# Changing a nanobody against a PqqD family protein

The starting design is a 115-residue nanobody modelled against the helices and adjoining loops of an HPr-rel-A system PqqD family protein from Betaproteobacteria. Every structure and shift in binding described here is computed, not measured.

Starting nanobody: QVQLQESGGGLVQAGGSLRLSCAASGSISSFYLSTWYRQAPGKQREWVATMFSSGRTYYASSVEGRFTLSRDNAKNTVYLQMNSLKPEDTAVYYCNLSDSIFDYWGQGTQVTVSS

Target: MWHLTADTLVYAPASEEAAVIYNTASGDTHLVNALAAQVISLLGSTAASTDILLDRIADQYPAPPDPELLQVLESTLADLHRLDLITETSA

Structure prediction before any mutation:
């Protein structure tokens, strides 16, 4: 199960293509792409597994589903985790 | 930070061809997605074509069979070959390259197809 960290705020004042993500503990600000912004938005509502995130994102991606989309999503999750914006727990 | 330079737009007669180029200032082999969008005046931006890093390509139904997406990693360039152009293909065409966290966009190149 993926979760936003407790200190992550989404601030998307600009465009549909990107979002500004603010970590309240570190003070860091990140400009992220549309896929990363969608992941953050989905996790703002509820925790989700990679499989649930994949299903939600595949439905909204303009190209038909491609096997590589899982790899792209996993790389996005790893980067968001490295930035301390999301965390994974077994619960 | 990667910068994108689009080129190859212009005025062409219906039935003609253009090749759009999207040259990146850095390596494109690290990008998962290469996408072209287009936007006609007064309309929403429309997806045109996407290429995954595997080389698999997908096209909007309005352009399938006429447009071909390709890349040259040695030149850090993505191409959109547009054949059998129609007046309804008139738009500003935008190149988008994505890695796992960031999107990079060009400024757009105008394509005008006269009847």
């Amino acid at each position: 199960m993926w979760h936003l960290t407790a200190d992550t705020l989404v601030y998307a004042p600009a465009s549909e293509e990107a979002a500004v993500i603010y970590n309240t503990a570190s003070g860091d600000t990140h400009l992220v792409n549309a896929l990363a912004a969608q992941v953050i938005s989905l996790l703002g509502s509820t925790a989700a597994s990679t499989d649930i995130l994949l299903d939600r994102i595949a439905d909204q991606y303009p190209a038909p589903p491609d096997p590589e989309l899982l790899q792209v999503l996993e790389s996005t999750l790893a980067d968001l985790h490295r930035l301390d914006l999301i965390t994974e727990t077994s619960a | 930070q990667v910068q994108l330079q689009e080129s190859g737009g212009g005025l062409v007669q219906a039935g003609g061809s253009l090749r759009l180029s999207c040259a990146a200032s850095g390596s494109i082999s690290s990008f998962y997605l290469s996408t072209w969008y287009r936007q006609a005046p007064g309309k929403q931006r429309e997806w045109v074509a996407t290429m995954f890093s595997s080389g698999r390509t997908y096209y909007a139904s309005s352009v399938e069979g006429r447009f071909t997406l390709s890349r040259d990693n040695a030149k850090n360039t993505v191409y959109l070959q547009m054949n059998s152009l129609k007046p309804e293909d008139t738009a500003v065409y935008y190149c988008n390259l994505s890695d796992s966290i960031f999107d990079y966009w060009g400024q757009g190149t105008q394509v005008t197809v006269s009847s």

Numbering is sequential along each chain, and residues belong to the nanobody unless marked as the target's. In CDR1, Tyr32 rests on target Gln71, Val72 and Ser75. CDR2 meets the acidic target Asp66 and Glu68, while CDR3 reaches from target Asn33 to the helix bearing target Asp79. In the framework, Arg45 pairs with target Glu17, and Trp47 lies against target Pro62 and Ala63.

Each design is built on, and compared with, the best so far, called the incumbent.

Design 1. Problem: After p.Tyr32Phe + p.Phe102Tyr, does predicted binding go down? Solution: No, it goes up, and this becomes the incumbent. Phe32 keeps its packing against target Val72 and Ser75 but loses target Gln71 and the hydrogen bond to target Ser75. Where Phe102 only grazes the surface, Tyr102 rests on target Leu31 and hydrogen-bonds to target His30. That gain may outweigh the losses, though neither change is tested alone.

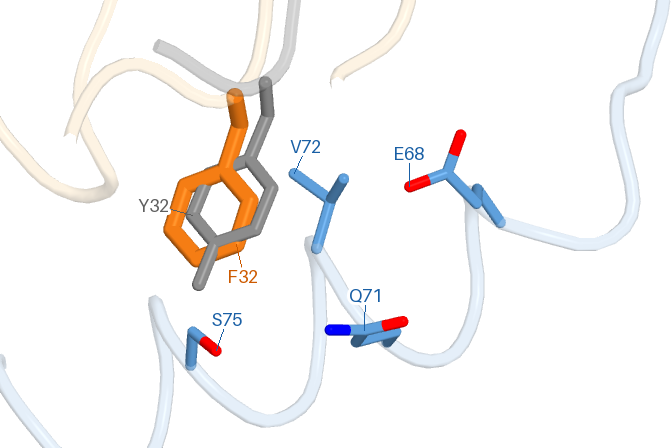
The p.Tyr32Phe change, old side chain gray and new orange, with target Glu68, Gln71, Val72 and Ser75 in blue. Here and below, any dashes link polar atoms that lie close in one sampled model; a bond that most other predictions lack is treated as absent in the text.

Design 2. Problem: How does p.Tyr58Lys + p.Ser100His look for binding? Solution: Very poor; predicted binding deteriorates sharply. No reliable pose emerges. In the incumbent, Tyr58 lies along target Ala63, Pro64 and Asp66, and Ser100 hydrogen-bonds to target Thr76 and Asp79, so disturbing either patch could be responsible.

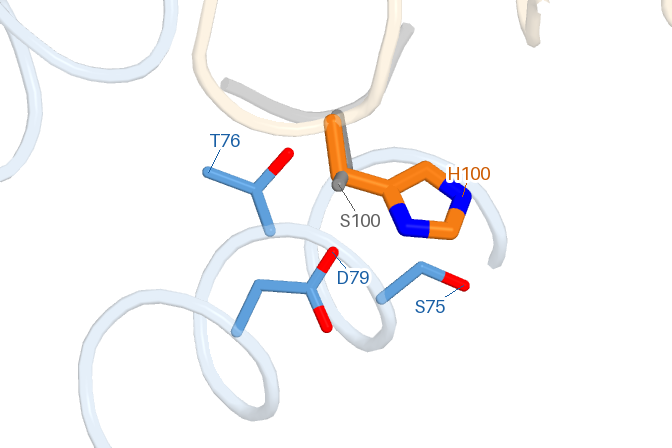
The p.Ser100His change beside target Ser75, Thr76 and Asp79.

Design 3. Problem: Would p.Phe32Tyr + p.Tyr58Pro lose grip on the target? Solution: Yes, its modelled grip loosens greatly, leaving its placement uncertain. Tyr32 is accommodated in the starting design, so suspicion falls on proline, which removes Tyr58's ring and may distort the strand.

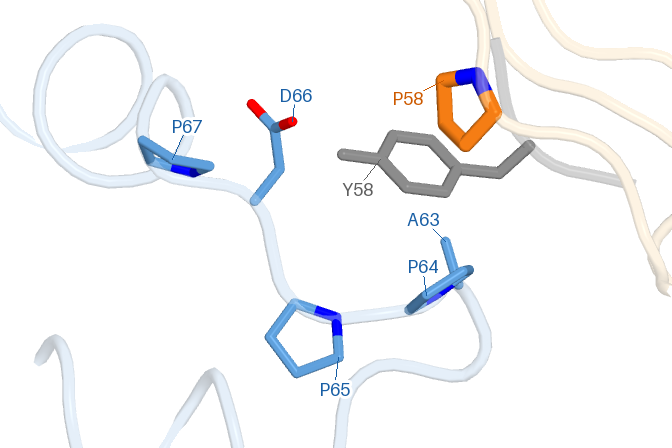
The p.Tyr58Pro change beside the target stretch from Ala63 to Pro67.

Design 4. Problem: Should p.Tyr58Phe + p.Tyr102Asn be considered a gain-of-binding variant? Solution: No, it is predicted to lose heavily. Phe58 lacks the hydroxyl that bonds to target Asp66, and Asn102 lacks the ring that covers target Leu31. Either could matter, but there is no dependable pose to inspect.

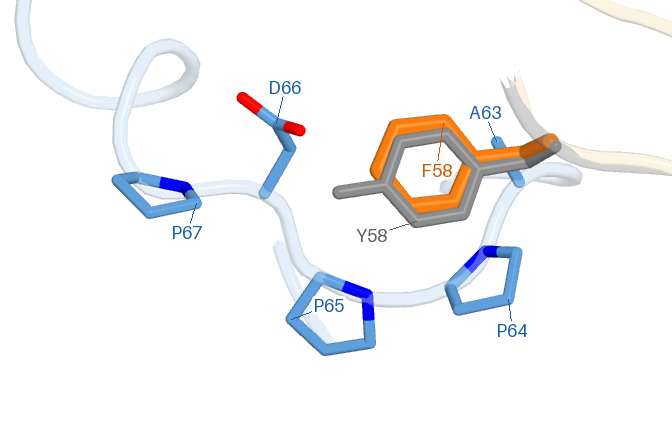
The p.Tyr58Phe change laid onto the incumbent's pose, with target Ala63 to Pro67.

Design 5. Problem: Which direction does predicted binding move with p.Phe52Trp + p.Ile101Met? Solution: Upward, and both changes join the incumbent. Trp52 keeps Phe52's contacts with target Asp66 and Glu68 and also reaches the hydrophobic target Leu69 and Val72. Met101 retains the backbone pairing with target Asn33 and packing against target Asp79 and Leu80, but gives up target Val32 and Leu83. The larger ring is a plausible, unproven source of the gain.

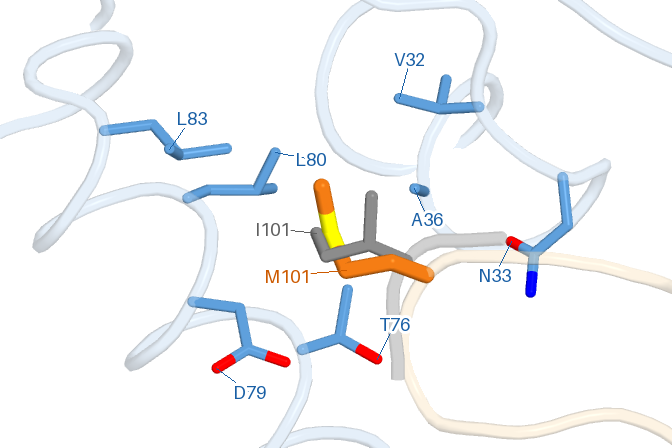
The p.Ile101Met change among target Val32, Asn33, Asp79, Leu80 and Leu83.

Design 6. Problem: Does p.Ser53Pro + p.Tyr102Asp hold onto the target as well as before? Solution: No, it is expected to hold far less well, and cannot be placed reliably. Proline can donate neither of Ser53's hydrogen bonds to target Glu68. Tyr102 now lies against target Leu31 and Val32, a greasy patch that probably suits aspartate poorly.

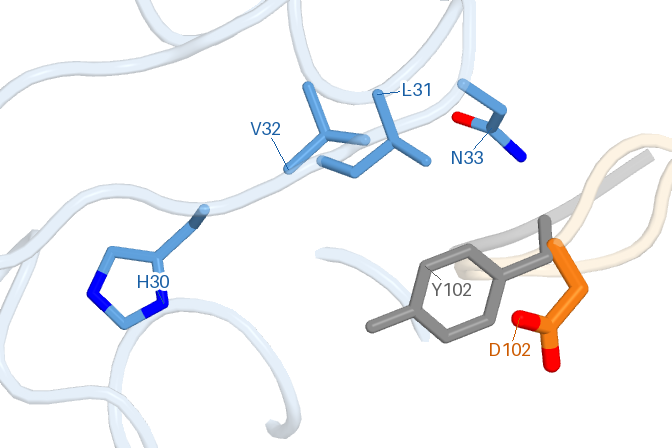
The p.Tyr102Asp change beside target His30, Leu31, Val32 and Asn33.

Design 7. Problem: After p.Trp52Tyr + p.Ser100Asn, does computed binding go down? Solution: Yes, it goes down. Tyr52 keeps target Asp66 and Glu68 but falls short of target Leu69 and Val72. Asn100 preserves serine's contacts and adds a hydrogen bond to the backbone of target Ser75, while packing shifts around target Ala63 and Pro64. The lost hydrophobic contact may outweigh the added bond.

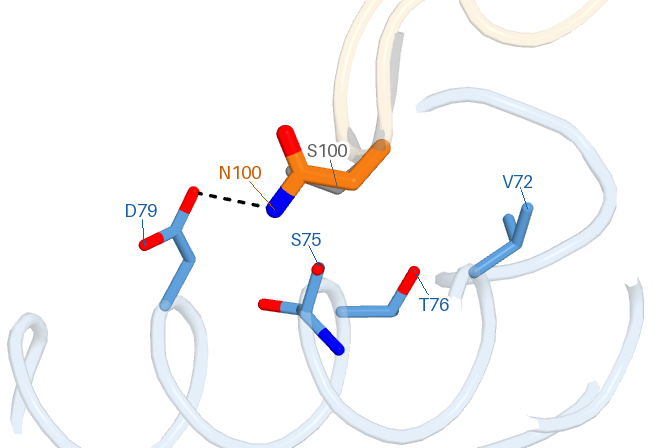
The p.Ser100Asn change beside target Val72, Ser75, Thr76 and Asp79.

Design 8. Problem: How does p.Phe32Trp + p.Tyr58Asn look for binding? Solution: Poor; modelled binding falls steeply. Trp32 trades target Ser75 for target Leu35, Tyr61 and Leu69, but Asn58 merely brushes target Ala63, without tyrosine's packing or hydrogen bond. Leu33 and Trp47 also lose their contacts with target Tyr61 to Ala63, suggesting that this loop is less well supported.

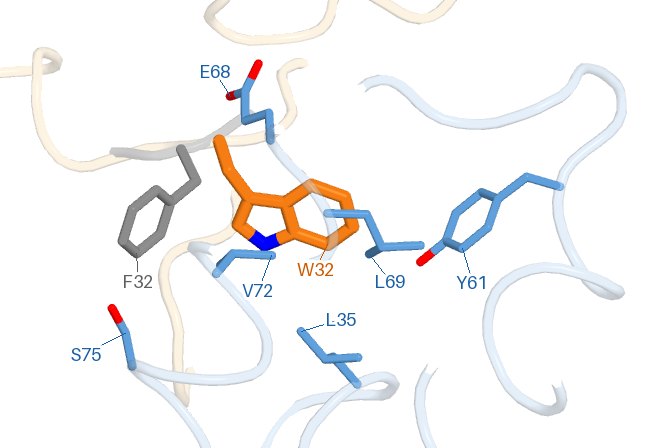
The p.Phe32Trp change among target Leu35, Tyr61, Leu69, Val72 and Ser75.

Design 9. Problem: If p.Trp52Glu + p.Met101Glu were made, would it lose grip? Solution: Yes, its predicted grip would loosen drastically. No trustworthy pose is found. Two packing side chains become acids near target Asp66, Glu68 and Asp79, so charge repulsion probably compounds the loss of hydrophobic surface.

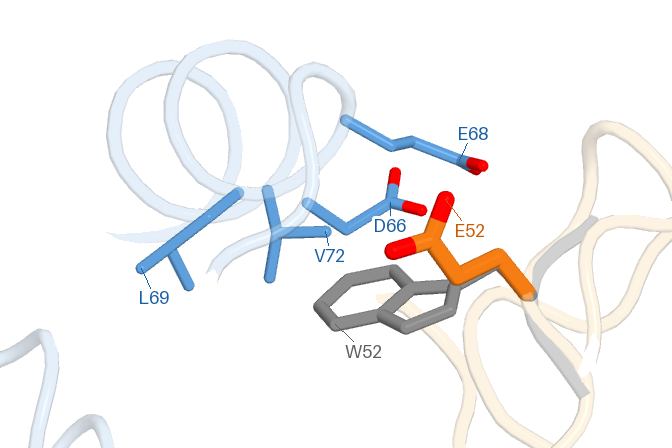
The p.Trp52Glu change laid onto the incumbent's pose, with target Asp66, Glu68, Leu69 and Val72.

Design 10. Problem: Is p.Ser53Gly + p.Arg56Lys a gain-of-binding variant? Solution: No, it loses predicted binding. Gly53 keeps the backbone hydrogen bond to target Glu68 but lacks serine's side-chain bond. Lys56 hardly reaches target Asp66, where arginine forms a salt bridge, so positive charge alone may be insufficient there.

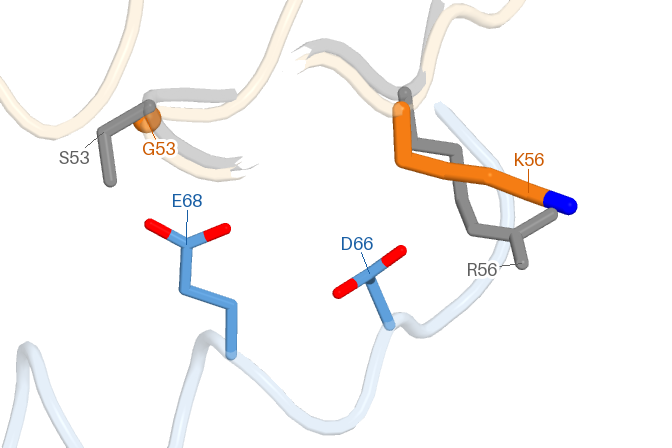
The p.Ser53Gly + p.Arg56Lys changes beside target Asp66 and Glu68.

Design 11. Problem: Which way does modelled binding move with p.Thr50Arg + p.Ser100Arg? Solution: Downward. Thr50 only skims target Ala63, whereas Arg50 lies against target Tyr61 and Pro62. Arg100 forms a salt bridge with target Asp79, but loses the bond to target Thr76 and approaches the like-charged target Arg82. Phe32 and Leu33 each shed a contact, so crowding and repulsion may outweigh the gains.

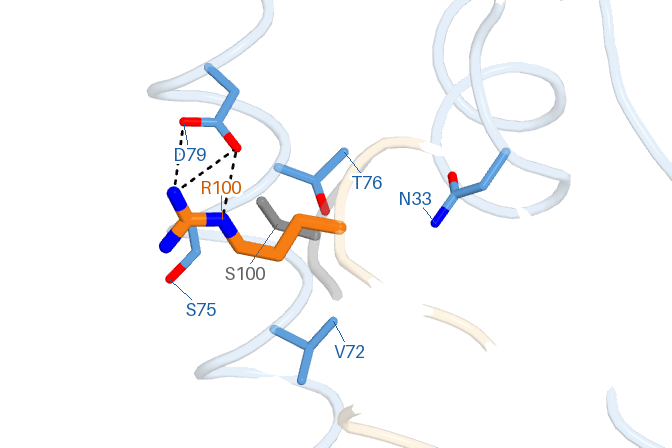
The p.Ser100Arg change among target Asn33, Ser75, Thr76 and Asp79.

Design 12. Problem: Does p.Ser53Gln + p.Ser100Ile still hold on as well as the incumbent? Solution: No, its computed hold is much weaker, with no settled pose. Branched, nonpolar Ile100 cannot reproduce serine's hydrogen bond to target Asp79, and Gln53 may fit target Glu68 less well than serine.

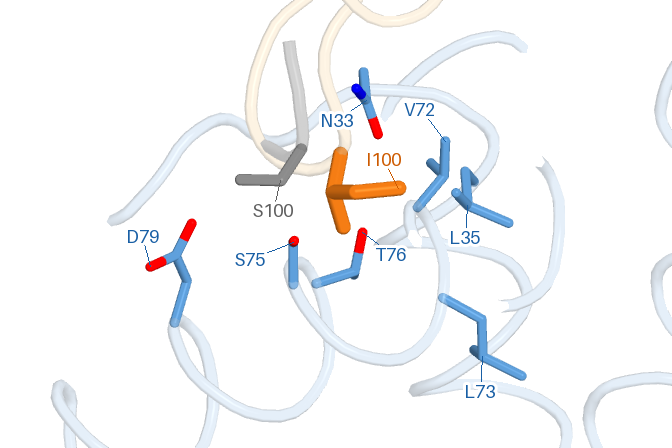
The p.Ser100Ile change laid onto the incumbent's pose, with target Asn33, Ser75, Thr76 and Asp79.

Design 13. Problem: After p.Arg56Asn + p.Ser100Asn, does predicted binding drop? Solution: Yes, a long way. Asn56 replaces the salt bridge and packing at target Asp66 with a hydrogen bond, while Asn100 keeps serine's bonds but stops packing against target Thr76. Design 7 also carries Asn100 and suffers less, which suggests that losing Arg56 is costly.

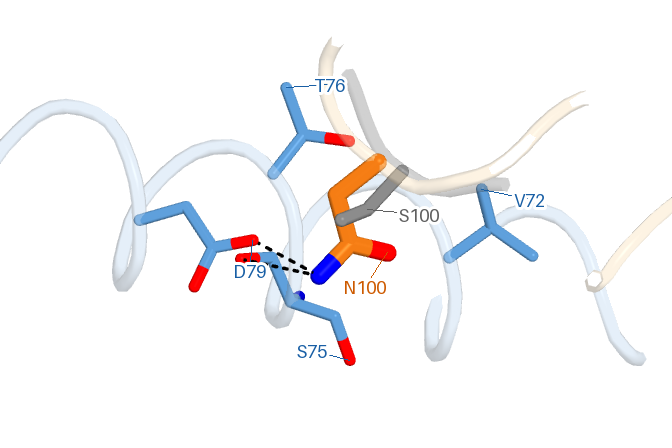
The p.Ser100Asn change with target Val72, Ser75, Thr76 and Asp79.

Design 14. Problem: How does p.Phe32Leu + p.Thr50Gly look for binding? Solution: Poor; a large loss is predicted, and the pose is unresolved. Leucine may cover target Val72 and Ser75 less well than a ring. Thr50's marginal contact with target Ala63 explains little, although glycine could destabilize its strand.

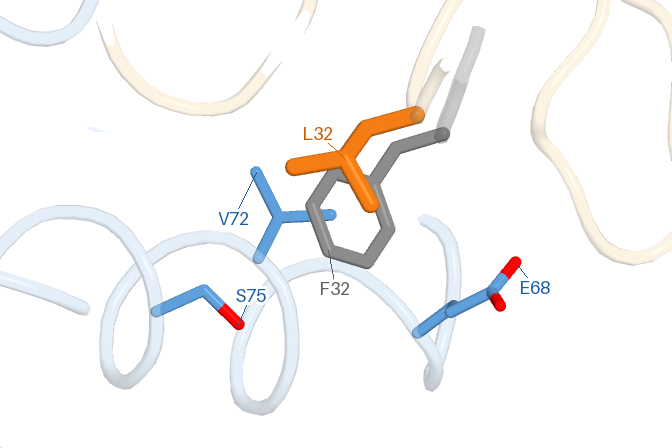
The p.Phe32Leu change beside target Glu68, Val72 and Ser75.

Design 15. Problem: Would p.Trp52Ser + p.Met101Ile lose grip on the target? Solution: Yes, its expected grip loosens severely, and no convincing pose remains. Ile101 packs well in earlier incumbents, so the likelier cause is serine being too small to replace tryptophan against target Leu69 and Val72.

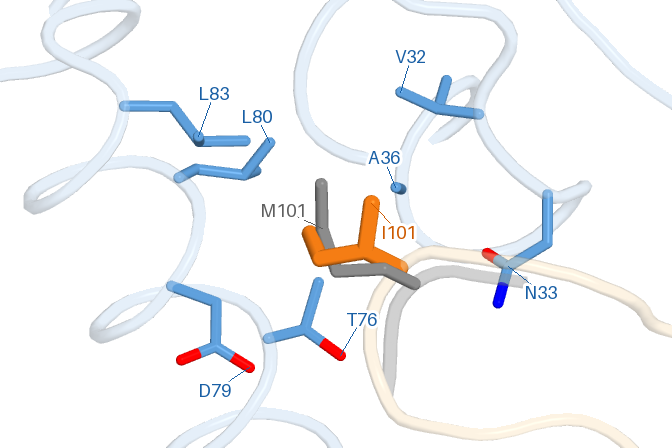
The p.Met101Ile change among target Val32, Asn33, Asp79, Leu80 and Leu83.

Design 16. Problem: Should p.Tyr58Phe + p.Asp103Glu count as a gain-of-binding variant? Solution: No, computed binding is far weaker, and its placement is unreliable. Another steep loss with Phe58 hints that the hydroxyl's bond to target Asp66 matters, though lengthening Asp103 could also upset its contact with target Asn33.

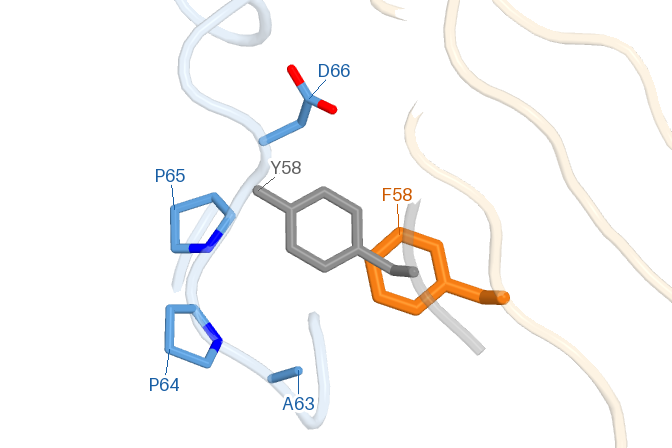
The p.Tyr58Phe change beside target Ala63, Pro64, Pro65 and Asp66.

Design 17. Problem: Which direction does predicted binding move with p.Ser53Arg + p.Asp99Ser? Solution: Strongly upward, and this becomes the incumbent. Arg53 exchanges serine's hydrogen bonds to target Glu68 for a salt bridge. Ser99 keeps the backbone bond to target Asn33 while removing a negative charge. Tyr37 and Thr50 gain packing against target Pro62 and Ala63 respectively, and Asp103 gains a hydrogen bond to target Asn33. Both changes may improve the charge match with this acidic surface.

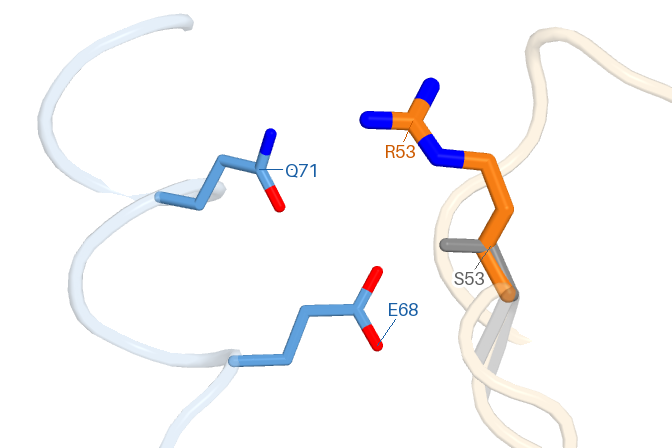
The p.Ser53Arg change beside target Glu68 and Gln71.

Design 17 is the best overall, carrying p.Tyr32Phe + p.Phe52Trp + p.Ser53Arg + p.Asp99Ser + p.Ile101Met + p.Phe102Tyr. It is predicted to bind far better than the start, with moderate confidence in the modelled interface.

Final nanobody: QVQLQESGGGLVQAGGSLRLSCAASGSISSFFLSTWYRQAPGKQREWVATMWRSGRTYYASSVEGRFTLSRDNAKNTVYLQMNSLKPEDTAVYYCNLSSSMYDYWGQGTQVTVSS

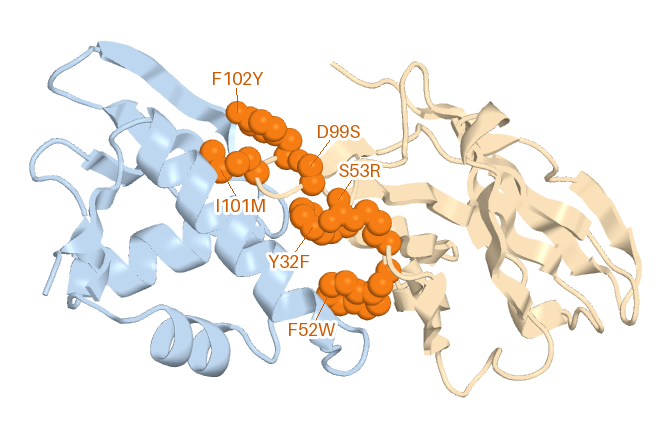
The final complex, target pale blue and nanobody pale orange, with side chains that differ from the start as orange spheres.

Because the changes come in pairs, preferences at single positions are inferences. The predictions favor a CDR2 that combines positive charge with aromatic packing: Arg53 and Arg56 facing target Glu68 and Asp66, Trp52 reaching target Leu69, and Tyr58 offering both ring and hydroxyl to the target loop from Ala63 to Asp66. Elsewhere they favor phenylalanine at 32 against target Val72, neutral serine at 99, a small hydrogen-bonding serine at 100 for target Asp79, a hydrophobic side chain at 101 against target Leu80, and tyrosine at 102, although it makes no clear contact in the final model. They disfavor designs that replace Tyr58 or Arg56, shrink Trp52, enlarge Ser100, put proline at 53 or 58, or introduce acids at 52, 101 or 102.